# Fitting a minibinder to a Crp-type protein

How does a small protein hold a surface made of both strands and helices? Polar groups that give up water need new partners, nonpolar side chains need neighbours of the right shape, and charged ones need solvent or an opposite charge. The target here is an HTH crp-type domain-containing protein from Vibrio rotiferianus, and the binder has 66 residues.

Target sequence: MASGIICSSFNVEGTNSMNATIFGPTSWLGASQLKLPININANIDELERTECILFPRDKIESISERNPLTYKWLYYSSSKSNICWIKSQHASLFDKYTRVAFCLSEISTQLPTIVGCNKTIKLSQKSLSNITGISRPRLNEVLKMLEEKGLISLNRESVTILNEPRLKQELHDVEPILAIE

Starting binder: MKIEEKVKRIIKLFKMNGFEISKEFAELIYKEIIEDLEEVTVEEAIEEGSLFVLMGKSDKELIEEQ

Structure prediction before any mutation:
């Protein structure tokens, strides 16, 4: 069950997408848009069809007039989103191999752990190309390297994580940059 | 389902995201938002420019009457 997991990436004309920001179930998004005129041009990839509960701007304003805890909540939501965006910006500095390992690891973290079962990321290579910002031929090269190391198993429309601890170990050299929790 | 149970489920939803809320705040959330629940796609939520929460299948069961 992967509903509620999204990968948000940006497209800029003439460039590839940046490394995606991964959000999981019960994540609150959009708090910064409530007060700022921000246009977000993002690609969204969903592991499964995801529905959201909308918290309309006018309803949030109404609640805020009755309970100032609303502002603490919005601040908290924005702070959590900012941490995710900071991680994504740091990941854009990784080489292609490490960037793919990072994206797979982040998505895997959002998937439920079932004892004795490998996690499967049901995304096409086209979707992974958009998420990683890496062209499909180069992405395929990296995915095959990860498969040859026994870290993943490739299928046409999915990637199965064979050894999540070892996959995360591929991030060892960049771990200090990612030490935001 | 009774209002008290819905309020408890709202408190749990916020707590799953790490934010503890009072019963009184959860009652406001219920009255203003959950009573007239709007479910939208991620793309629709972004276009609205409003706050939204991502729902997994099991998470929806916390809020919906079953």
């Amino acid at each position: 069950m992967a509903s509620g997991i999204i990968c948000s990436s940006f497209n800029v004309e003439g460039t590839n997408s940046m490394n995606a920001t991964i959000f999981g179930p019960t994540s609150w998004l959009g708090a910064s848009q409530l007060k700022l005129p921000i246009n977000i041009n993002a690609n969204i990839d969903e592991l499964e069809r995801t529905e959201c509960i909308l918290f309309p701007r006018d309803k949030i304003e109404s609640i805020s007039e009755r309970n100032p805890l609303t502002y603490k909540w919005l601040y908290y939501s924005s702070s959590k989103s900012n941490i995710c965006w900071i991680k994504s910006q740091h990941a854009s500095l990784f080489d292609k191999y490490t960037r793919v390992a990072f994206c797979l690891s982040e998505i895997s973290t959002q998937l439920p752990t079932i004892v004795g079962c490998n996690k499967t990321i049901k995304l096409s290579q086209k979707s992974l190309s958009n998420i990683t910002g890496i062209s499909r031929p180069r992405l395929n090269e990296v995915l095959k390297m990860l498969e040859e190391k026994g870290l993943i198993s490739l299928n046409r429309e999915s990637v199965t994580i064979l050894n999540e601890p070892r996959l995360k170990q591929e991030l060892h050299d960049v771990e200090p940059i990612l030490a935001i929790e | 389902m009774k209002i008290e149970e819905k309020v408890k489920r709202i408190i749990k939803l916020f707590k799953m995201n790490g934010f503890e809320i009072s019963k009184e705040f959860a009652e406001l959330i219920y009255k203003e938002i959950i009573e007239d629940l709007e479910e939208v796609t991620v793309e629709e939520a972004i276009e609205e420019g409003s706050l939204f929460v991502l729902m997994g299948k099991s998470d929806k069961e916390l809020i919906e009457e079953q």

All structures and binding changes come from a model's assessment of each interface, so they are computed rather than measured. Every replacement is in the binder, and each mutant is made from, and compared with, the best design so far.

## The binder's strand and the helices around it

What happens when I29Q, E48D and F52D are made together?

Prediction: a large loss. In the starting binder, Ile29 touches target Phe55 and Trp73, Glu48 meets target Leu54, and the strand residue Phe52 lies against target Leu29, Cys52 and Leu54. The mutant cannot be placed reliably, so its contacts are unknown. Losing nonpolar surface is a plausible cause.

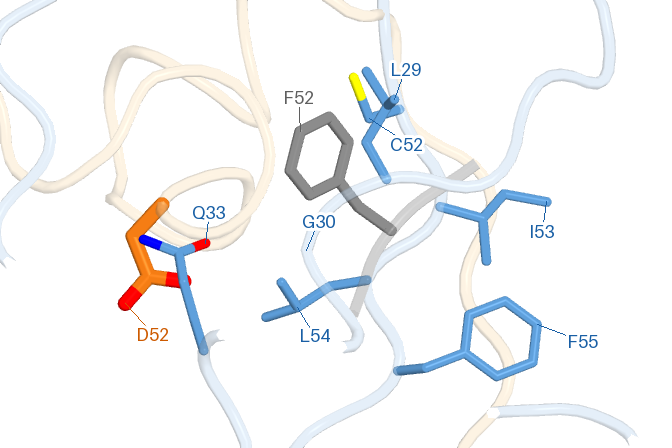
F52D overlaid on the earlier design's pose near target Leu29, Cys52 and Leu54, with the old side chain gray, the new one orange and target residues blue. These views use one predicted model apiece and draw its polar contacts as dashes; the text goes by what most predictions agree on, which may be fewer bonds.

How does the combination K31I, I33V and L51N fare?

Prediction: it binds worse. Binder position 31 has no lasting contact either way, while Val33 keeps target Phe55 but gives up Lys59 and Ile63. On the strand, Asn51 hydrogen-bonds to the backbone of target Ala31 but loses leucine's contacts with target Trp28, Phe55 and Trp73. The new bond probably cannot repay the combined loss of packing.

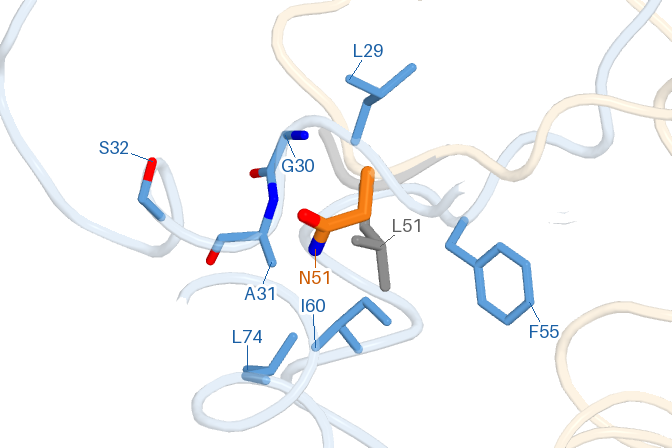
L51N beside target Gly30, Ala31 and Phe55.

What do F14I, N17A and E39P do?

Prediction: a gain, and all three are carried forward. In the first helix, Ile14 still touches target Trp28 and Trp73, while Ala17 sheds asparagine's hydrogen bonds and rests against target Trp28 and Tyr76. Loop residue Pro39 removes a negative charge near target Glu51 and contacts that residue and Ile53. Less repulsion may help, though no replacement can be credited alone.

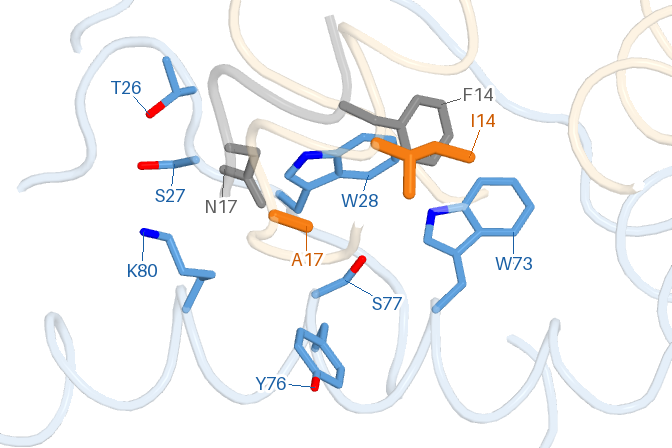
N17A and F14I near target Trp28, Trp73 and Tyr76.

What should we expect from F25H, G49Y and L51D?

Prediction: much lower affinity, with no dependable model of the complex. Beforehand, binder Phe25 meets target Ile63, Asn67, Leu69 and Thr70, Gly49 grazes target Leu34 and Arg57, and Leu51 sits among the target's aromatic rings. Burying a charge at 51 is likely costly, although the other replacements may contribute.

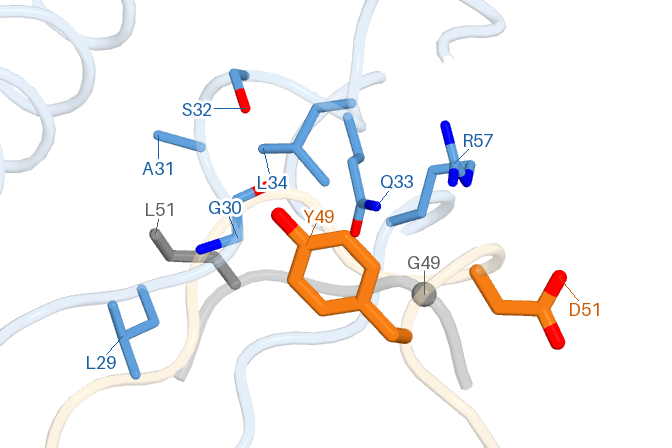
L51D and G49Y overlaid on the earlier design's pose, near target Ala31, Leu34 and Arg57.

And M16L, V42N and L54H?

Prediction: strongly deleterious. Leu16 retains contact with target Thr26, and Asn42 adds hydrogen bonds to target Glu46 and Thr50. His54 bonds to the backbone of target Gly4 but loses leucine's contacts with target Phe23 and Leu29. The added bonds seem a poor exchange for nonpolar side chains.

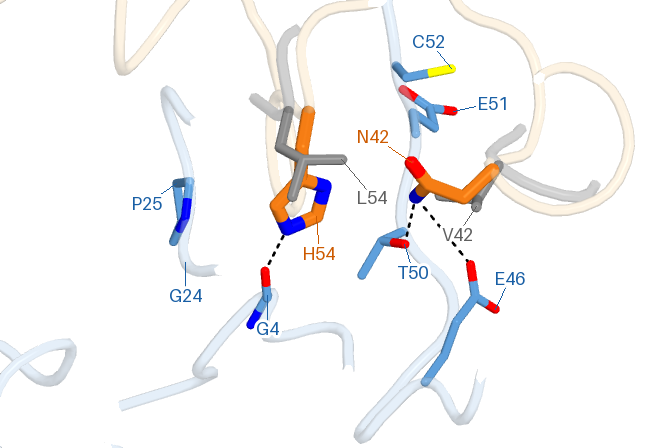
L54H and V42N with target Gly4, Glu46 and Thr50.

What does one extra carbon on the strand, V53L, do?

Prediction: the mutant binds worse. Leu53 preserves the backbone hydrogen bond to target Ile53 and still touches target Thr26 and Trp28, but no longer nestles against the Ile53 side chain. Valine, branched close to the backbone and well suited to strands, may simply fit better.

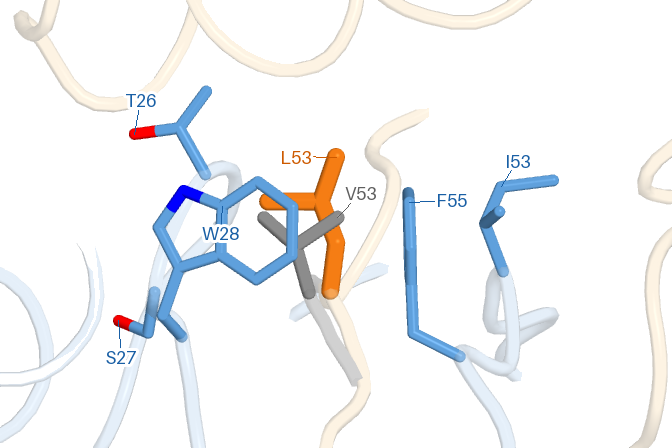
V53L among target Thr26, Trp28 and Ile53.

## Around the target's helices and aromatic patch

Does lengthening a loop side chain with D36E matter?

Prediction: neutral, so Asp36 stays. The aspartate has no consistent partner, whereas glutamate reaches target Pro56. Such a peripheral touch presumably buries little surface.

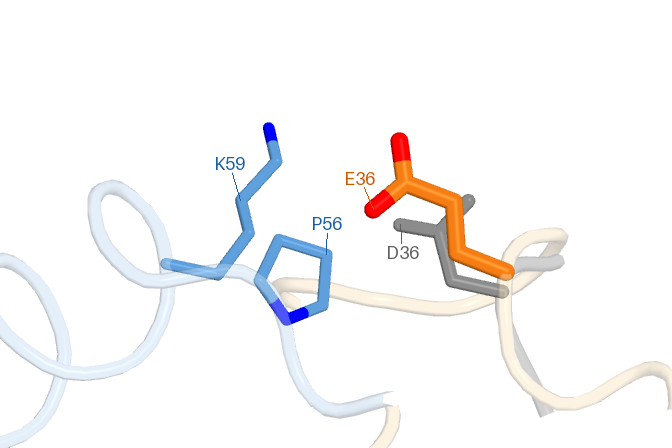
D36E near target Pro56 and Lys59.

How does the first helix respond to A17Q?

Prediction: affinity is lower. Gln17 keeps target Trp28 and forms hydrogen bonds to target Trp73 and Ser77, but loses alanine's contact with target Tyr76. Stripping water from an amide and fitting it among rings may cost more than those bonds return.

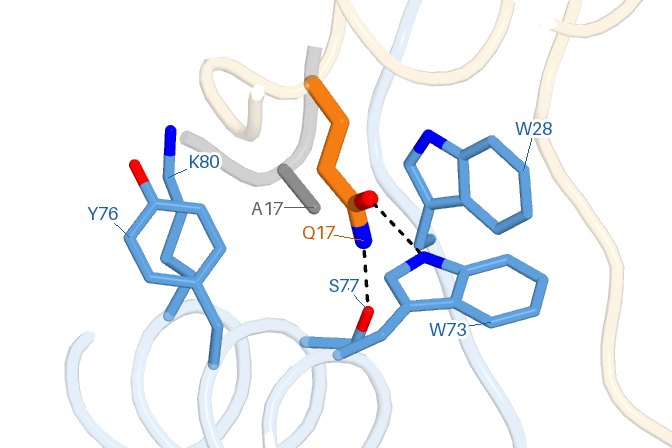
A17Q with target Trp28, Trp73, Tyr76 and Ser77.

What if E32R reverses a charge in the second helix?

Prediction: little change, and Glu32 remains. Arginine stays against target Ile63 but forfeits the salt bridge to target Arg66 and the hydrogen bond to target Ser62. Nearby, binder Ile33 gains contacts with target Ile60 and Ile63, which might compensate, although other contacts disappear.

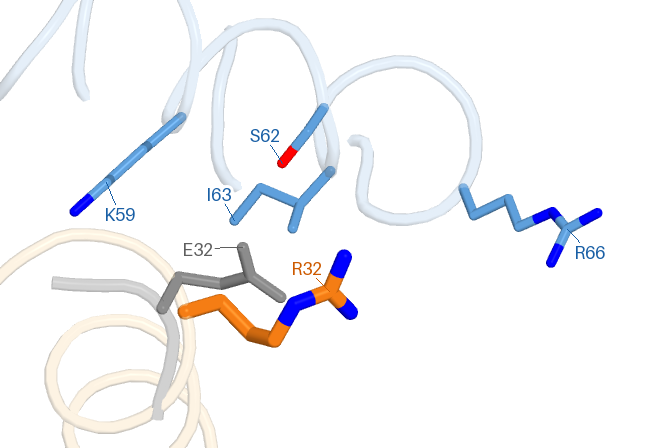
E32R facing target Ser62, Ile63 and Arg66.

What about I33H, in the loop next door?

Prediction: binding is about the same, and Ile33 is retained. Histidine still touches target Phe55, exchanges target Lys59 for Pro56, and hydrogen-bonds to the backbone of target Leu54. This position apparently accepts more than one kind of chemistry.

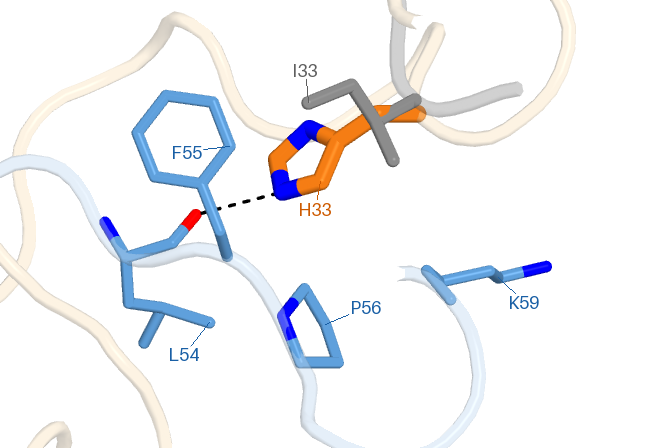
I33H beside target Leu54, Phe55 and Pro56.

What happens when L51F sets a ring among the target's rings?

Prediction: a loss. Phe51 keeps all of leucine's partners and adds target Leu34, Ile60, Leu74 and Ser77, so its contacts alone do not explain the result. Binder Ala17 parts from target Tyr76, suggesting that the extra bulk may displace neighbouring parts of the interface.

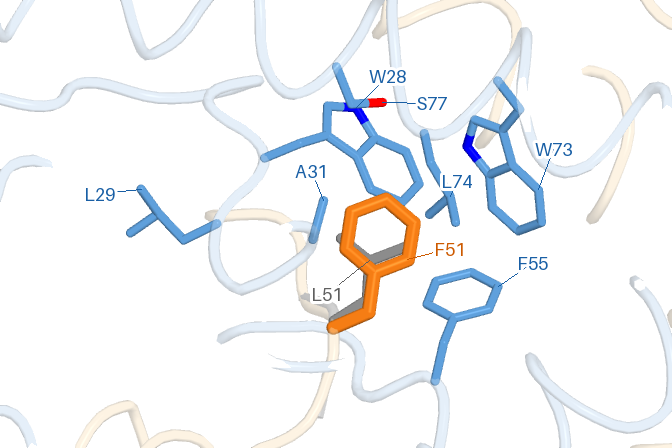
L51F among target Trp28, Phe55, Trp73 and Leu74.

## The outer helices, the strand and its flanking loops

How does D59Q, in the binder's fourth helix, fare?

Prediction: beneficial, and Gln59 joins the best design so far. Aspartate only skims target Pro25 and Thr26, while glutamine lies against both. Binder Lys57 also gains a backbone hydrogen bond to target Ala2. A longer, uncharged side chain plausibly settles more easily onto this uncharged patch.

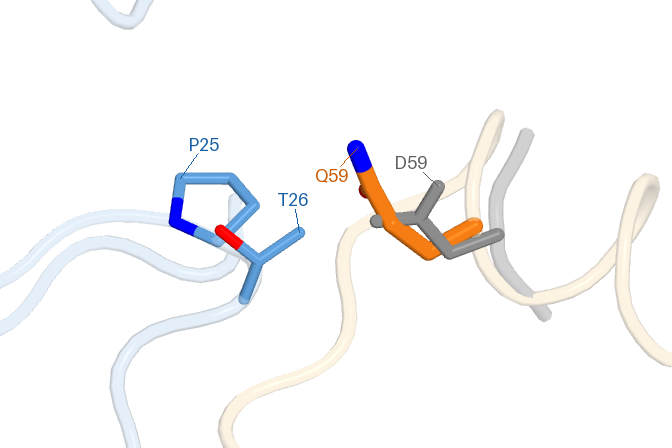
D59Q next to target Pro25 and Thr26.

What does another change from acid to amide, E32Q, bring?

Prediction: lower affinity. Gln32 still meets target Ile63, but the links to target Ser62 and Arg66 vanish, and binder Glu43 now approaches the like charge of target Glu46. Arginine loses the same links with no predicted penalty in an earlier design, so the missing salt bridge is at most a partial explanation.

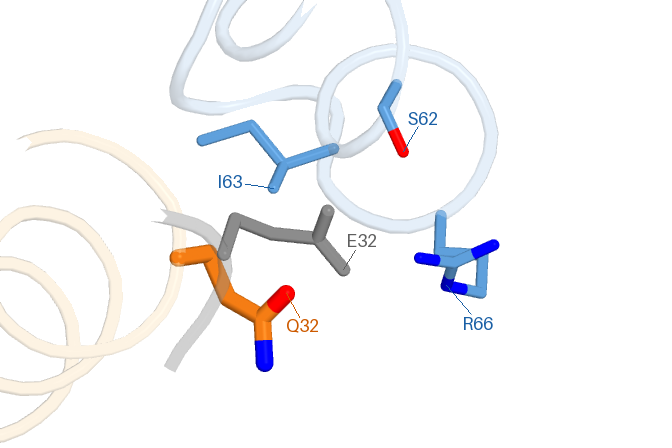
E32Q facing target Ser62, Ile63 and Arg66.

What follows from I14W, L37M and F52W?

Prediction: the mutant binds far worse. Trp14 adds contact with target Phe55, while Met37 leaves target Ile53 and Phe55 for Leu54. Trp52 still touches target Leu29 but loses its backbone hydrogen bond there, along with contacts to target Cys52 and Leu54. The larger rings may disturb strand pairing, though their effects cannot be separated from that of Met37.

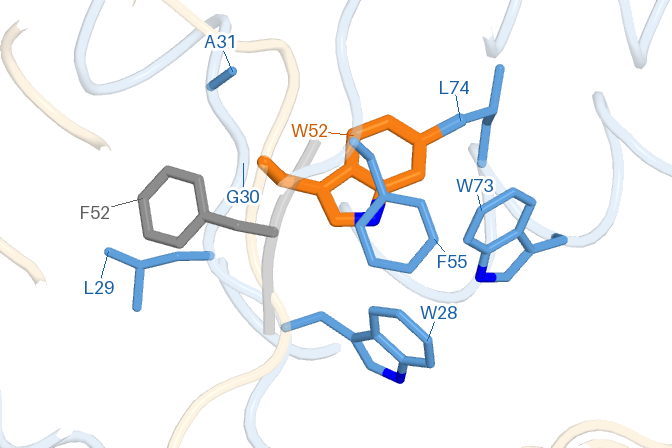
F52W near target Trp28, Leu29 and Phe55, with the old binder overlaid on the new pose.

Just past the strand, what does M55Q do?

Prediction: deleterious. Gln55 keeps the backbone bond to target Glu51 and the contacts with target Cys52 and Ile53, so the local picture offers no clear cause. Elsewhere, binder Leu13 loses target Ile53 and Phe55, and Ala17 loses target Tyr76, hinting at a shift of the first helix.

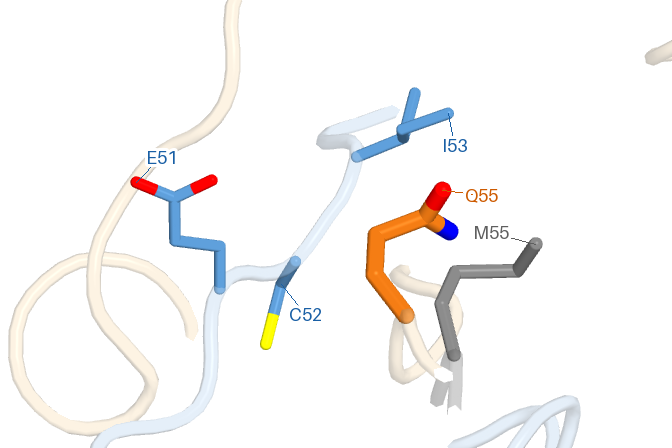
M55Q alongside target Glu51, Cys52 and Ile53.

What if S50G removes the side chain at the strand's start?

Prediction: affinity is higher, and Gly50 is kept. Serine touches target Leu54 and Pro56 and hydrogen-bonds to the backbone of target Arg57. Glycine only brushes this region, but binder Gly49 now pairs its backbone with target Arg57, and Leu51 trades target Phe55 for Ile60. Glycine's wider range of backbone angles may permit this rearrangement.

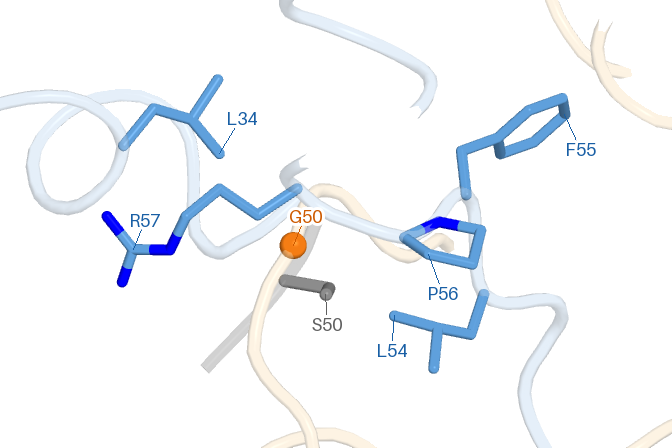
S50G near target Leu54, Pro56 and Arg57.

How do F25S, P39Y and G56I act together?

Prediction: a large loss. Ser25 makes only glancing contact with target Leu69, where phenylalanine also covers Ile63, Asn67 and Thr70. Tyr39 keeps target Ile53 but loses Glu51, and Ile56 meets target Pro25. Uncovering the helical patch is one likely cost, and a new salt bridge from binder Asp36 to target Lys59 does not rescue the mutant.

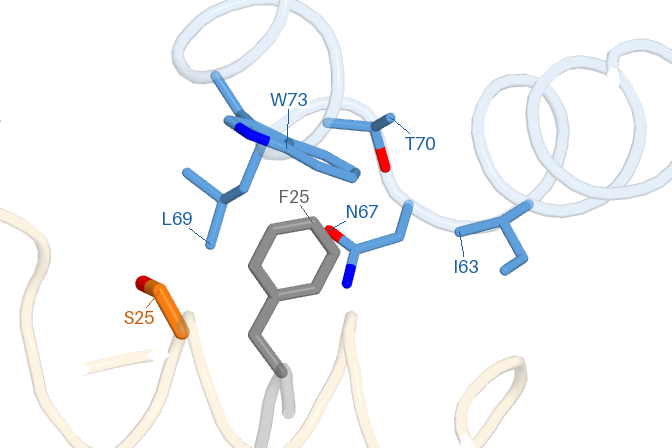
F25S opposite target Ile63, Asn67, Leu69 and Thr70.

What is the effect of K60I in the fourth helix?

Prediction: it binds worse. Lys60 forms a salt bridge with target Glu51, which isoleucine hardly reaches. Losing that charge pair probably outweighs a new hydrogen bond from the backbone of binder Met55 to target Ser3.

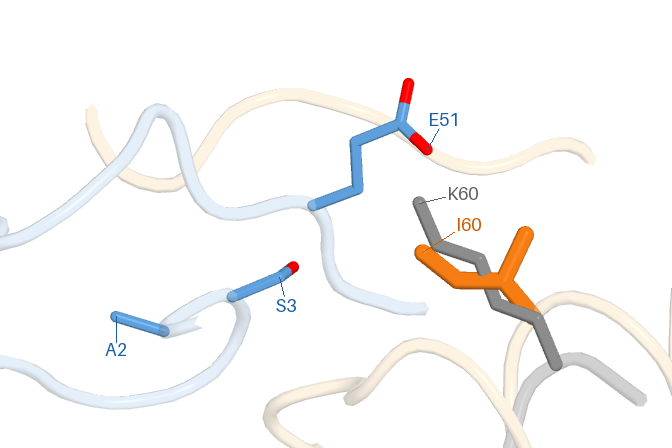
K60I near target Ser3 and Glu51.

## The whole interface

The best design overall carries F14I, N17A, E39P, S50G and D59Q. It is predicted to bind far better than the starting binder, and its interface is modelled with confidence.

Final binder: MKIEEKVKRIIKLIKMAGFEISKEFAELIYKEIIEDLEPVTVEEAIEEGGLFVLMGKSQKELIEEQ

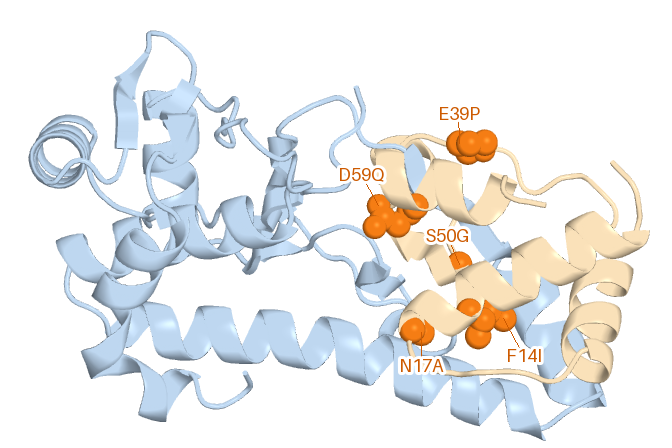
The final complex, with the target pale blue, the binder pale orange and side chains that differ from the start as orange spheres.

So what does this target want? The predictions favor a binder strand at positions 51 to 54 that pairs with the target's backbone and presents closely sized nonpolar side chains. Single replacements support Leu51, Val53 and the adjoining Met55. Support for binder Phe52 and Leu54, and for Phe25 and Ile29 against the target's helices, comes only from combined replacements.

Around that core, the predictions favor small binder residues at 17 and 50, glutamine at 59, and lysine at 60 opposite target Glu51. Glutamate at 32 does better than glutamine, although arginine is tolerated. Ile14 and Pro39 belong to a favorable combination, and positions 33 and 36 allow some variation.

They argue against polar or charged side chains in the nonpolar core, and against enlarging residues on the strand. Added contacts or hydrogen bonds are no guarantee of higher predicted affinity, so weigh each against the packing and backbone pairing it displaces.